The target was the bacterial immunity protein Imm5.

Target sequence: MLKARKVLDDCRIAYGLLESETNESNFRVLWVAGIALARAVGHVLDKVDSKQDKKLGTIIARLYDAWKRDKTGNKIYWEFIKDERNRVLKEYEVGFLSGPIPVTASGEIFVLDENLHCPISDGAYAGEDCRDVLKQSIEWWEMQLQAIELEYQLP

Starting binder: QKLMTEEEAEALGPGYLNGKPVSISVENIIETQDREDARIIRRALDRSKDRDFPIVQQSMAALDEYLQ

Structure prediction before any mutation:
Amino acid sequence: MLKARKVLDDCRIAYGLLESETNESNFRVLWVAGIALARAVGHVLDKVDSKQDKKLGTIIARLYDAWKRDKTGNKIYWEFIKDERNRVLKEYEVGFLSGPIPVTASGEIFVLDENLHCPISDGAYAGEDCRDVLKQSIEWWEMQLQAIELEYQLP
Amino acid sequence: QKLMTEEEAEALGPGYLNGKPVSISVENIIETQDREDARIIRRALDRSKDRDFPIVQQSMAALDEYLQ
């Protein structure tokens, strides 16, 4: 079992907490944790898992080289996970859709619950909700870890 | 209390986005091609307690078509 998978599990927990958080200060703290954990998956994969045996180390090194060769296809890694600007939400305004908010649709009016609005301020993911980009990071890591695990099990 | 009259909505007042009053119409968001607001509202509708109500489902479907 990859140790990096434990890190990814913790990142999923942080993501879940961010999705339910309504306090701005708590959100900023949880964001630091979420981003740190998303980056730590790669660090643990490289520094711990790759050193467990030679086959695993070869698979992990090959995967990293594949990311370098296809930076567009692995944009989330290079432009978000590795991007130091996302480490802390300093200078970043956490937005609120604060309500209740009347919404009109098809001549009817209903109430939308209070919710957070947390766009990334700059870079390749500017304008997207930061929670959605973190979710994309988690999904990308899941794909990478599954690929490693499957290849490792082959003869 | 999912549906309300215009009088009830006026009494409630606007919602706020980052402290600024907002008034939300799904049709206006689509007509003005405001993709950022469409994403924000789509996400909020999907997380609403009332997401399973027909008008909310219809609103999400309309926003999905616009955003595709």

All structures and binding outcomes here are predictions, with no experimental measurement behind them.

The first design carried S59→G in helix 4 of the binder, where the serine grazed target A105 and F110. The modelled interaction was essentially unchanged, and the starting binder remained the parent sequence. Glycine still brushed A105, suggesting that the serine side chain had contributed little.

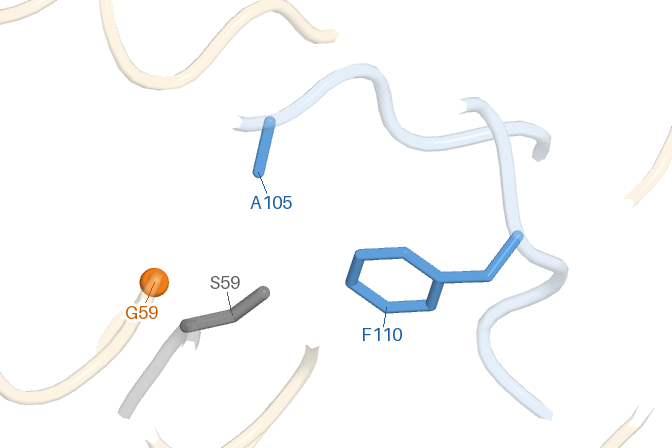
S59→G near target A105 and F110, with the old side chain in gray, the new one in orange and target residues in blue. These views use one predicted model apiece and draw its polar contacts as dashes; the text counts only contacts that most of the models share.

L17→V/L45→F/R47→Y altered a loop leucine resting on target L97, a helix 3 leucine lying against target F110 and L112, and an arginine salt-bridged to target E19. The combination was computed to be unfavorable and was dropped. No reliable binding pose emerged, so the effect of losing the charge could not be separated from that of reshaping the hydrophobic contacts.

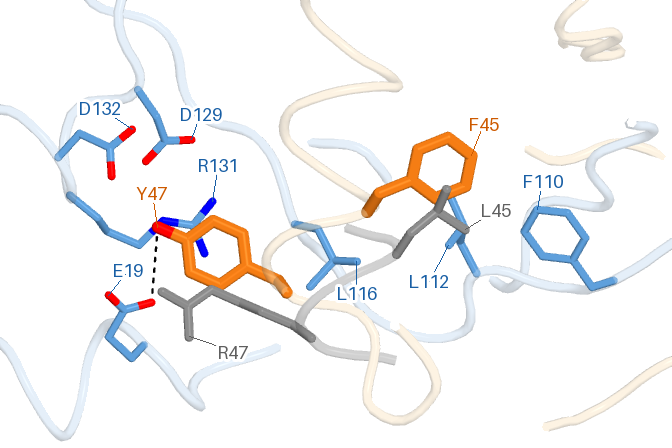
R47→Y and L45→F with target E19, F110, L112, D129 and D132.

In helix 1, L12→I replaced a leucine that sat against target P100 and P102. It was computed to be neutral and was not retained. Isoleucine met the same prolines, which apparently accepted either branching pattern. Elsewhere, binder R43 gained a salt bridge to target D129 without evident benefit.

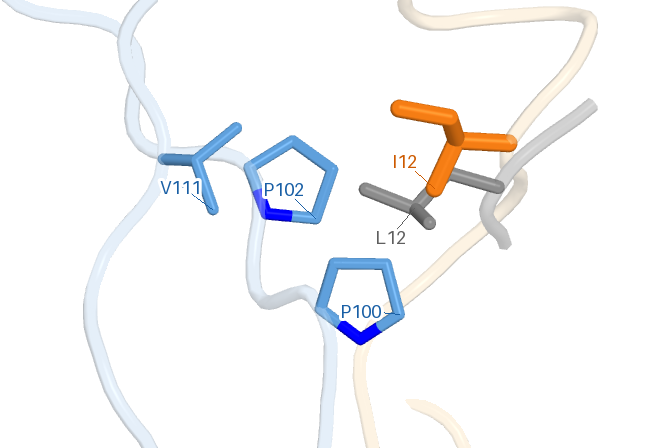
L12→I beside target P100, P102 and V111.

L3→R put a positive charge on the binder's first strand, where leucine had leaned on target E108. By the model, binding was about as likely as before, and leucine stayed. Arginine kept the contact and added a salt bridge to E108, an attraction perhaps offset by the cost of drawing both charges out of water.

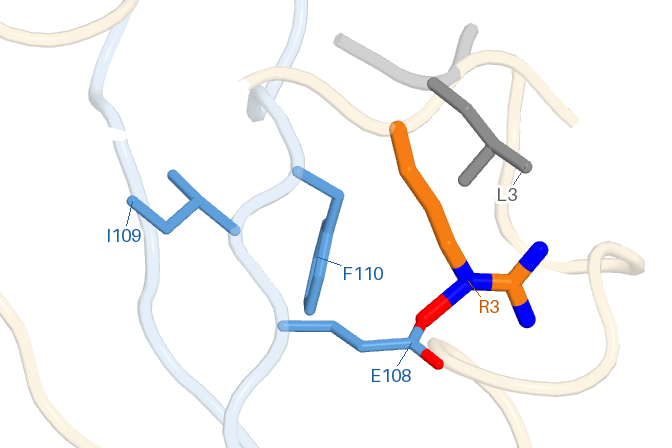
L3→R alongside target E108, I109 and F110.

The loop serine replaced in S48→M made only glancing contact with target L112 and D113. The mutation was expected neither to help nor to hurt, and the parent sequence stood. Methionine reached target F110 and L112, but ordering its flexible side chain may have cost as much as the packing returned.

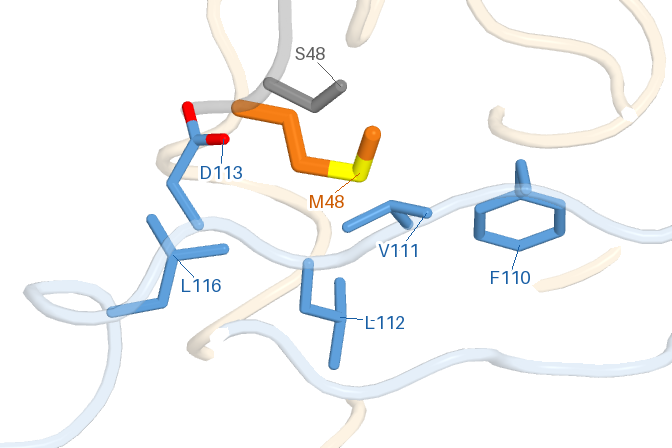
S48→M near target F110, L112 and D113.

E6→P/N18→Y/R43→A changed three separate sites. In helix 1, E6 had rested on target I109; in a loop, N18 had hydrogen-bonded to the backbone of target F96; and in helix 3, R43 had touched target D129 and formed a salt bridge with D132. The modelled interaction got stronger, and this design became the parent sequence. Y18 lay against target V94 and G95, while P6 only skimmed I109 and A43 skimmed target H117. Binder R47 also gained contact with target R131. The broad tyrosine ring may have covered the target loop better, although no mutation was tested alone to assign the credit.

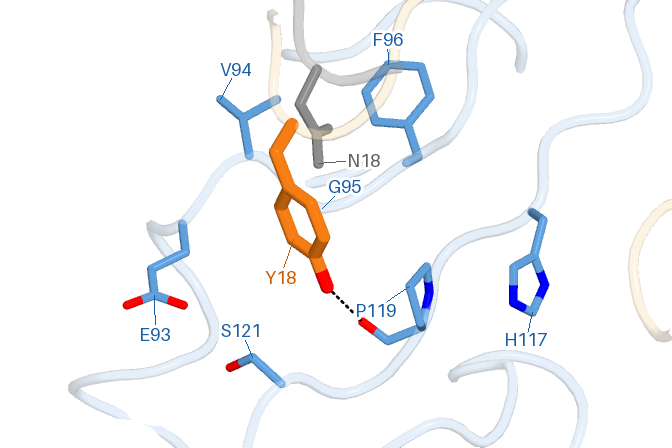
N18→Y with target E93, V94, G95, F96, P119 and S121.

In helix 2, E27→Y exchanged a glutamate that contacted target A105 and hydrogen-bonded to the backbone of S106. This design was much less likely to bind, by the model, and was set aside. It could not be placed on the target with confidence; a rigid aromatic ring was plausibly a poor substitute for a slender polar side chain there.

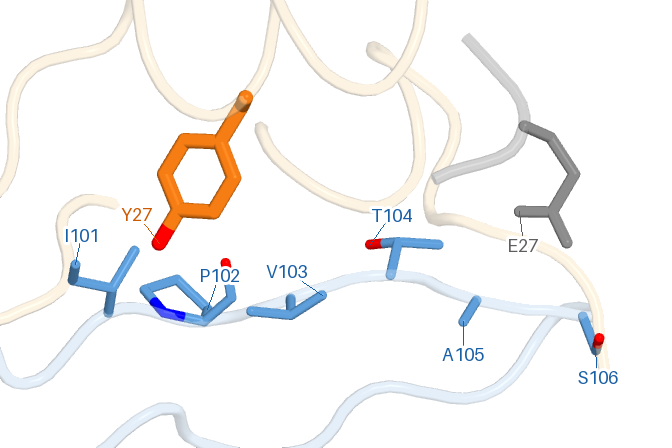
E27→Y laid onto the parent's pose, near target T104, A105 and S106.

I40→R replaced a helix 3 isoleucine that, in the parent sequence, lay against target P119. The mutation was expected to hurt and was not kept. No dependable pose showed why, though a long, charged side chain may have been ill suited to a small nonpolar contact.

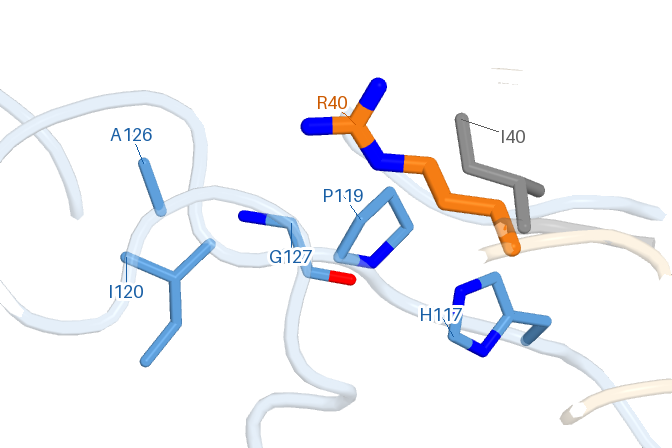
I40→R superimposed on the parent's pose, with target H117, P119 and I120.

L3→V/P6→L/Y16→R involved the leucine on target E108, the proline at the edge of target I109, and a loop tyrosine whose backbone hydrogen-bonded to that of target S98. The modelled interaction became far weaker, and the parent sequence was retained. With three mutations and no trustworthy pose, the cause remained unresolved.

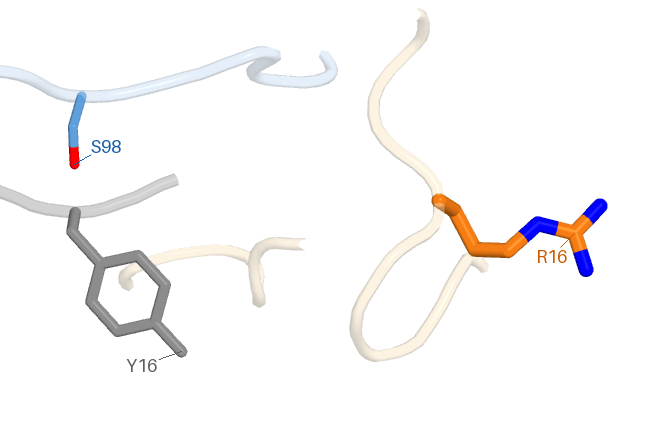
Y16→R laid onto the parent's pose beside target S98.

G19→P/S25→N/S59→H changed residues with little direct part in the interface. G19, in a loop, had no steady target contact, S25 grazed target T104, and S59 grazed target A105 and F110. The set was computed to be strongly unfavorable and was discarded. No convincing complex was found. Proline may have blocked a backbone conformation open to glycine, or histidine may have crowded the target, but neither effect was isolated.

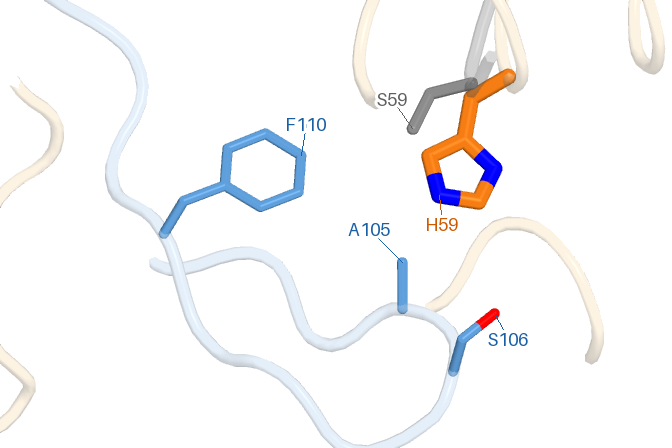
S59→H near target A105, S106 and F110.

R47→Y was then made alone. In this parent sequence, the helix 3 arginine formed salt bridges with target E19, D129 and D132, while lying against the like-charged target R131. The modelled interaction weakened, so arginine stayed. Tyrosine offered only a hydrogen bond to D132, and new packing of binder L45 on target L112 and binder I55 on target E108 did not compensate. The acidic cluster appeared to call for a positive charge.

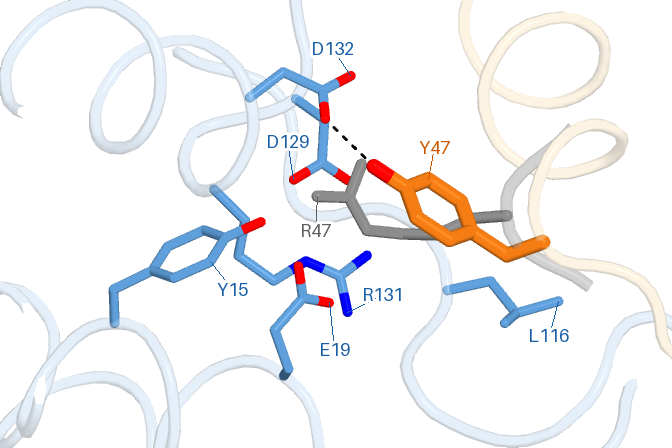
R47→Y among target E19, D129, R131 and D132.

Y16→L altered the loop residue joined to target S98 by a backbone hydrogen bond. It was computed to be favorable and entered the parent sequence. Leucine preserved that bond, and binder S48 gained a hydrogen bond to target D113. The local contacts did not explain the gain, which may have come from a shift in how the loop sat.

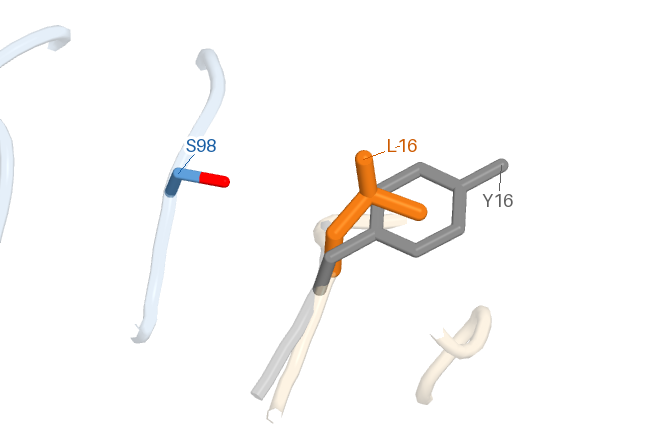
Y16→L next to target S98.

L3→K/P14→Q/R47→H replaced the leucine against target E108, a loop proline without a steady target partner, and the arginine in the target's acidic cluster. By the model, binding became far less likely, and none of the mutations was carried forward. The pose was uncertain. Histidine is short and mostly uncharged at neutral pH, so lost salt bridges were a plausible cause, though the other mutations may have contributed.

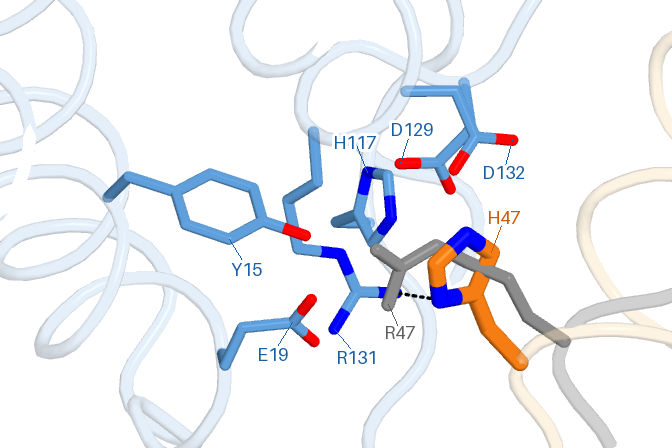
R47→H with target E19, D129, R131 and D132.

V26→A trimmed a helix 2 valine that nestled against target A105 and shared a backbone hydrogen bond with target T104. The change was expected to hurt badly, and valine was kept. No reliable pose remained. Because alanine can make the same backbone bond, the missing methyl groups probably mattered, either for packing or for holding that backbone in position.

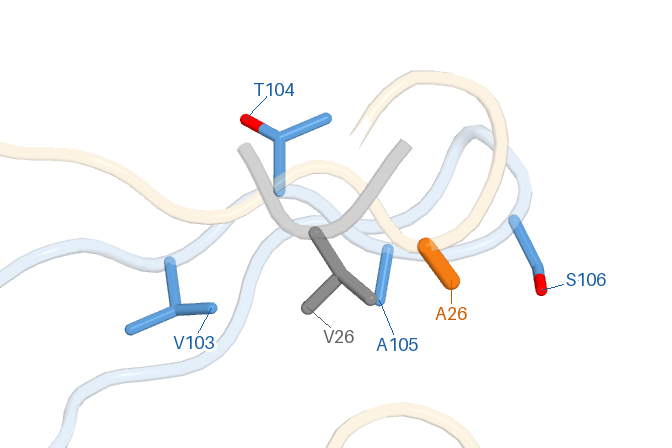
V26→A overlaid on the parent's pose, with target V103, T104 and A105.

E27→Y was tried again on the parent sequence containing L16, in which the glutamate still engaged target A105 and the backbone of S106. The mutation was computed to be unfavorable and was left out. Tyrosine made no lasting target contact, and the bond from binder S48 to target D113 disappeared. This supported the inference that the ring could not take over glutamate's role.

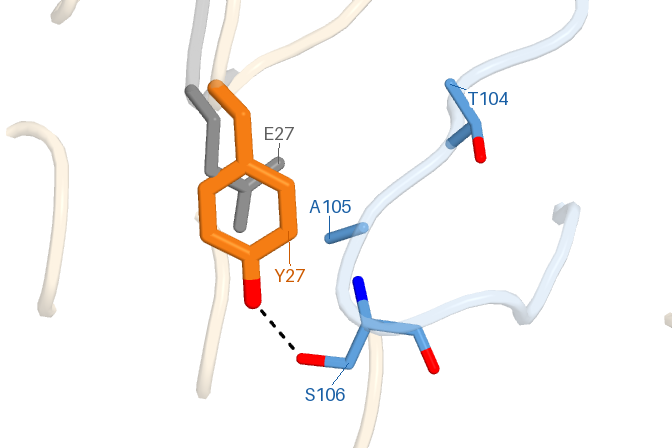
E27→Y beside target T104, A105 and S106.

I24→N placed a polar amide in a loop where isoleucine had covered target I101 and V103 and made a backbone hydrogen bond with T104. The mutation was expected to help and was adopted. Asparagine gave up the hydrophobic packing, kept the T104 bond and added a hydrogen bond to the backbone of target P102. Elsewhere, binder K2 paired its backbone with that of target V111, and binder L17 gained contact with target G95 and F96. Backbone bonds from binder L16 to target S98 and binder Y18 to target F96 were lost, as was the contact of binder I40 with target P119. The benefit may therefore have reflected a wider resettling of the binder as well as the new local bond.

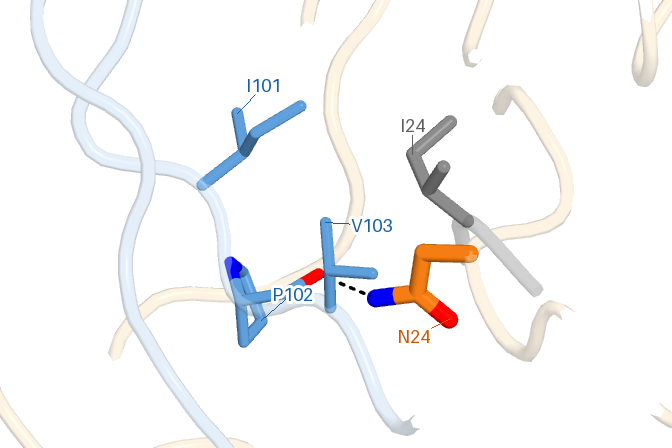
I24→N near target I101, P102 and V103.

The best design overall carried E6→P/Y16→L/N18→Y/I24→N/R43→A. It had a confidently predicted interface and was, by the model, far more likely to bind than the starting binder.

Final sequence: QKLMTPEEAEALGPGLLYGKPVSNSVENIIETQDREDARIIRAALDRSKDRDFPIVQQSMAALDEYLQ

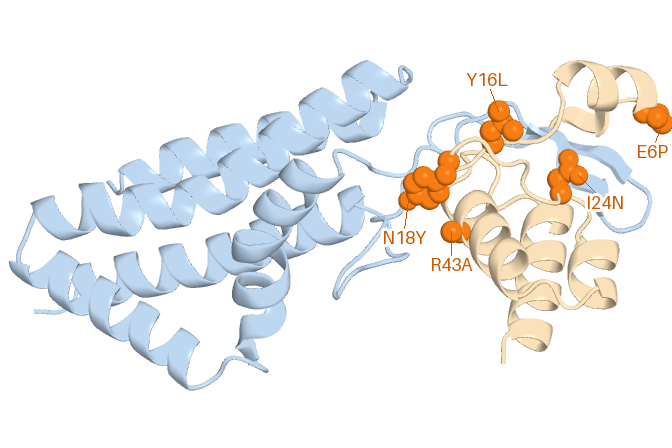
The whole final complex, with the target in pale blue, the binder in pale orange and side chains that differ from the start as orange spheres.

The predictions favored a binder that met the strands of Imm5 backbone to backbone, through K2 and M4 at target V111 and I109, and through N24 and V26 at target T104. Single mutations pointed to arginine at binder position 47 for the target's E19, D129 and D132, valine at 26 against target A105, and glutamate at 27 near target S106. They also favored a small hydrogen-bonding amide at 24 and leucine over tyrosine at 16. Nonpolar and aromatic side chains filled out the modelled interface: L12 on target P100 and P102, L17 and Y18 along the target loop from E93 to L97, and L45, I55 and V56 around target F110.

The predictions argued against removing the charge at binder position 47, shrinking 26 to alanine, or placing tyrosine at 27 or arginine at 40. An added salt bridge at 3 or extra packing at 48 brought no computed advantage, and even the lightly engaged positions 19, 25 and 59 did not tolerate being changed together to proline, asparagine and histidine.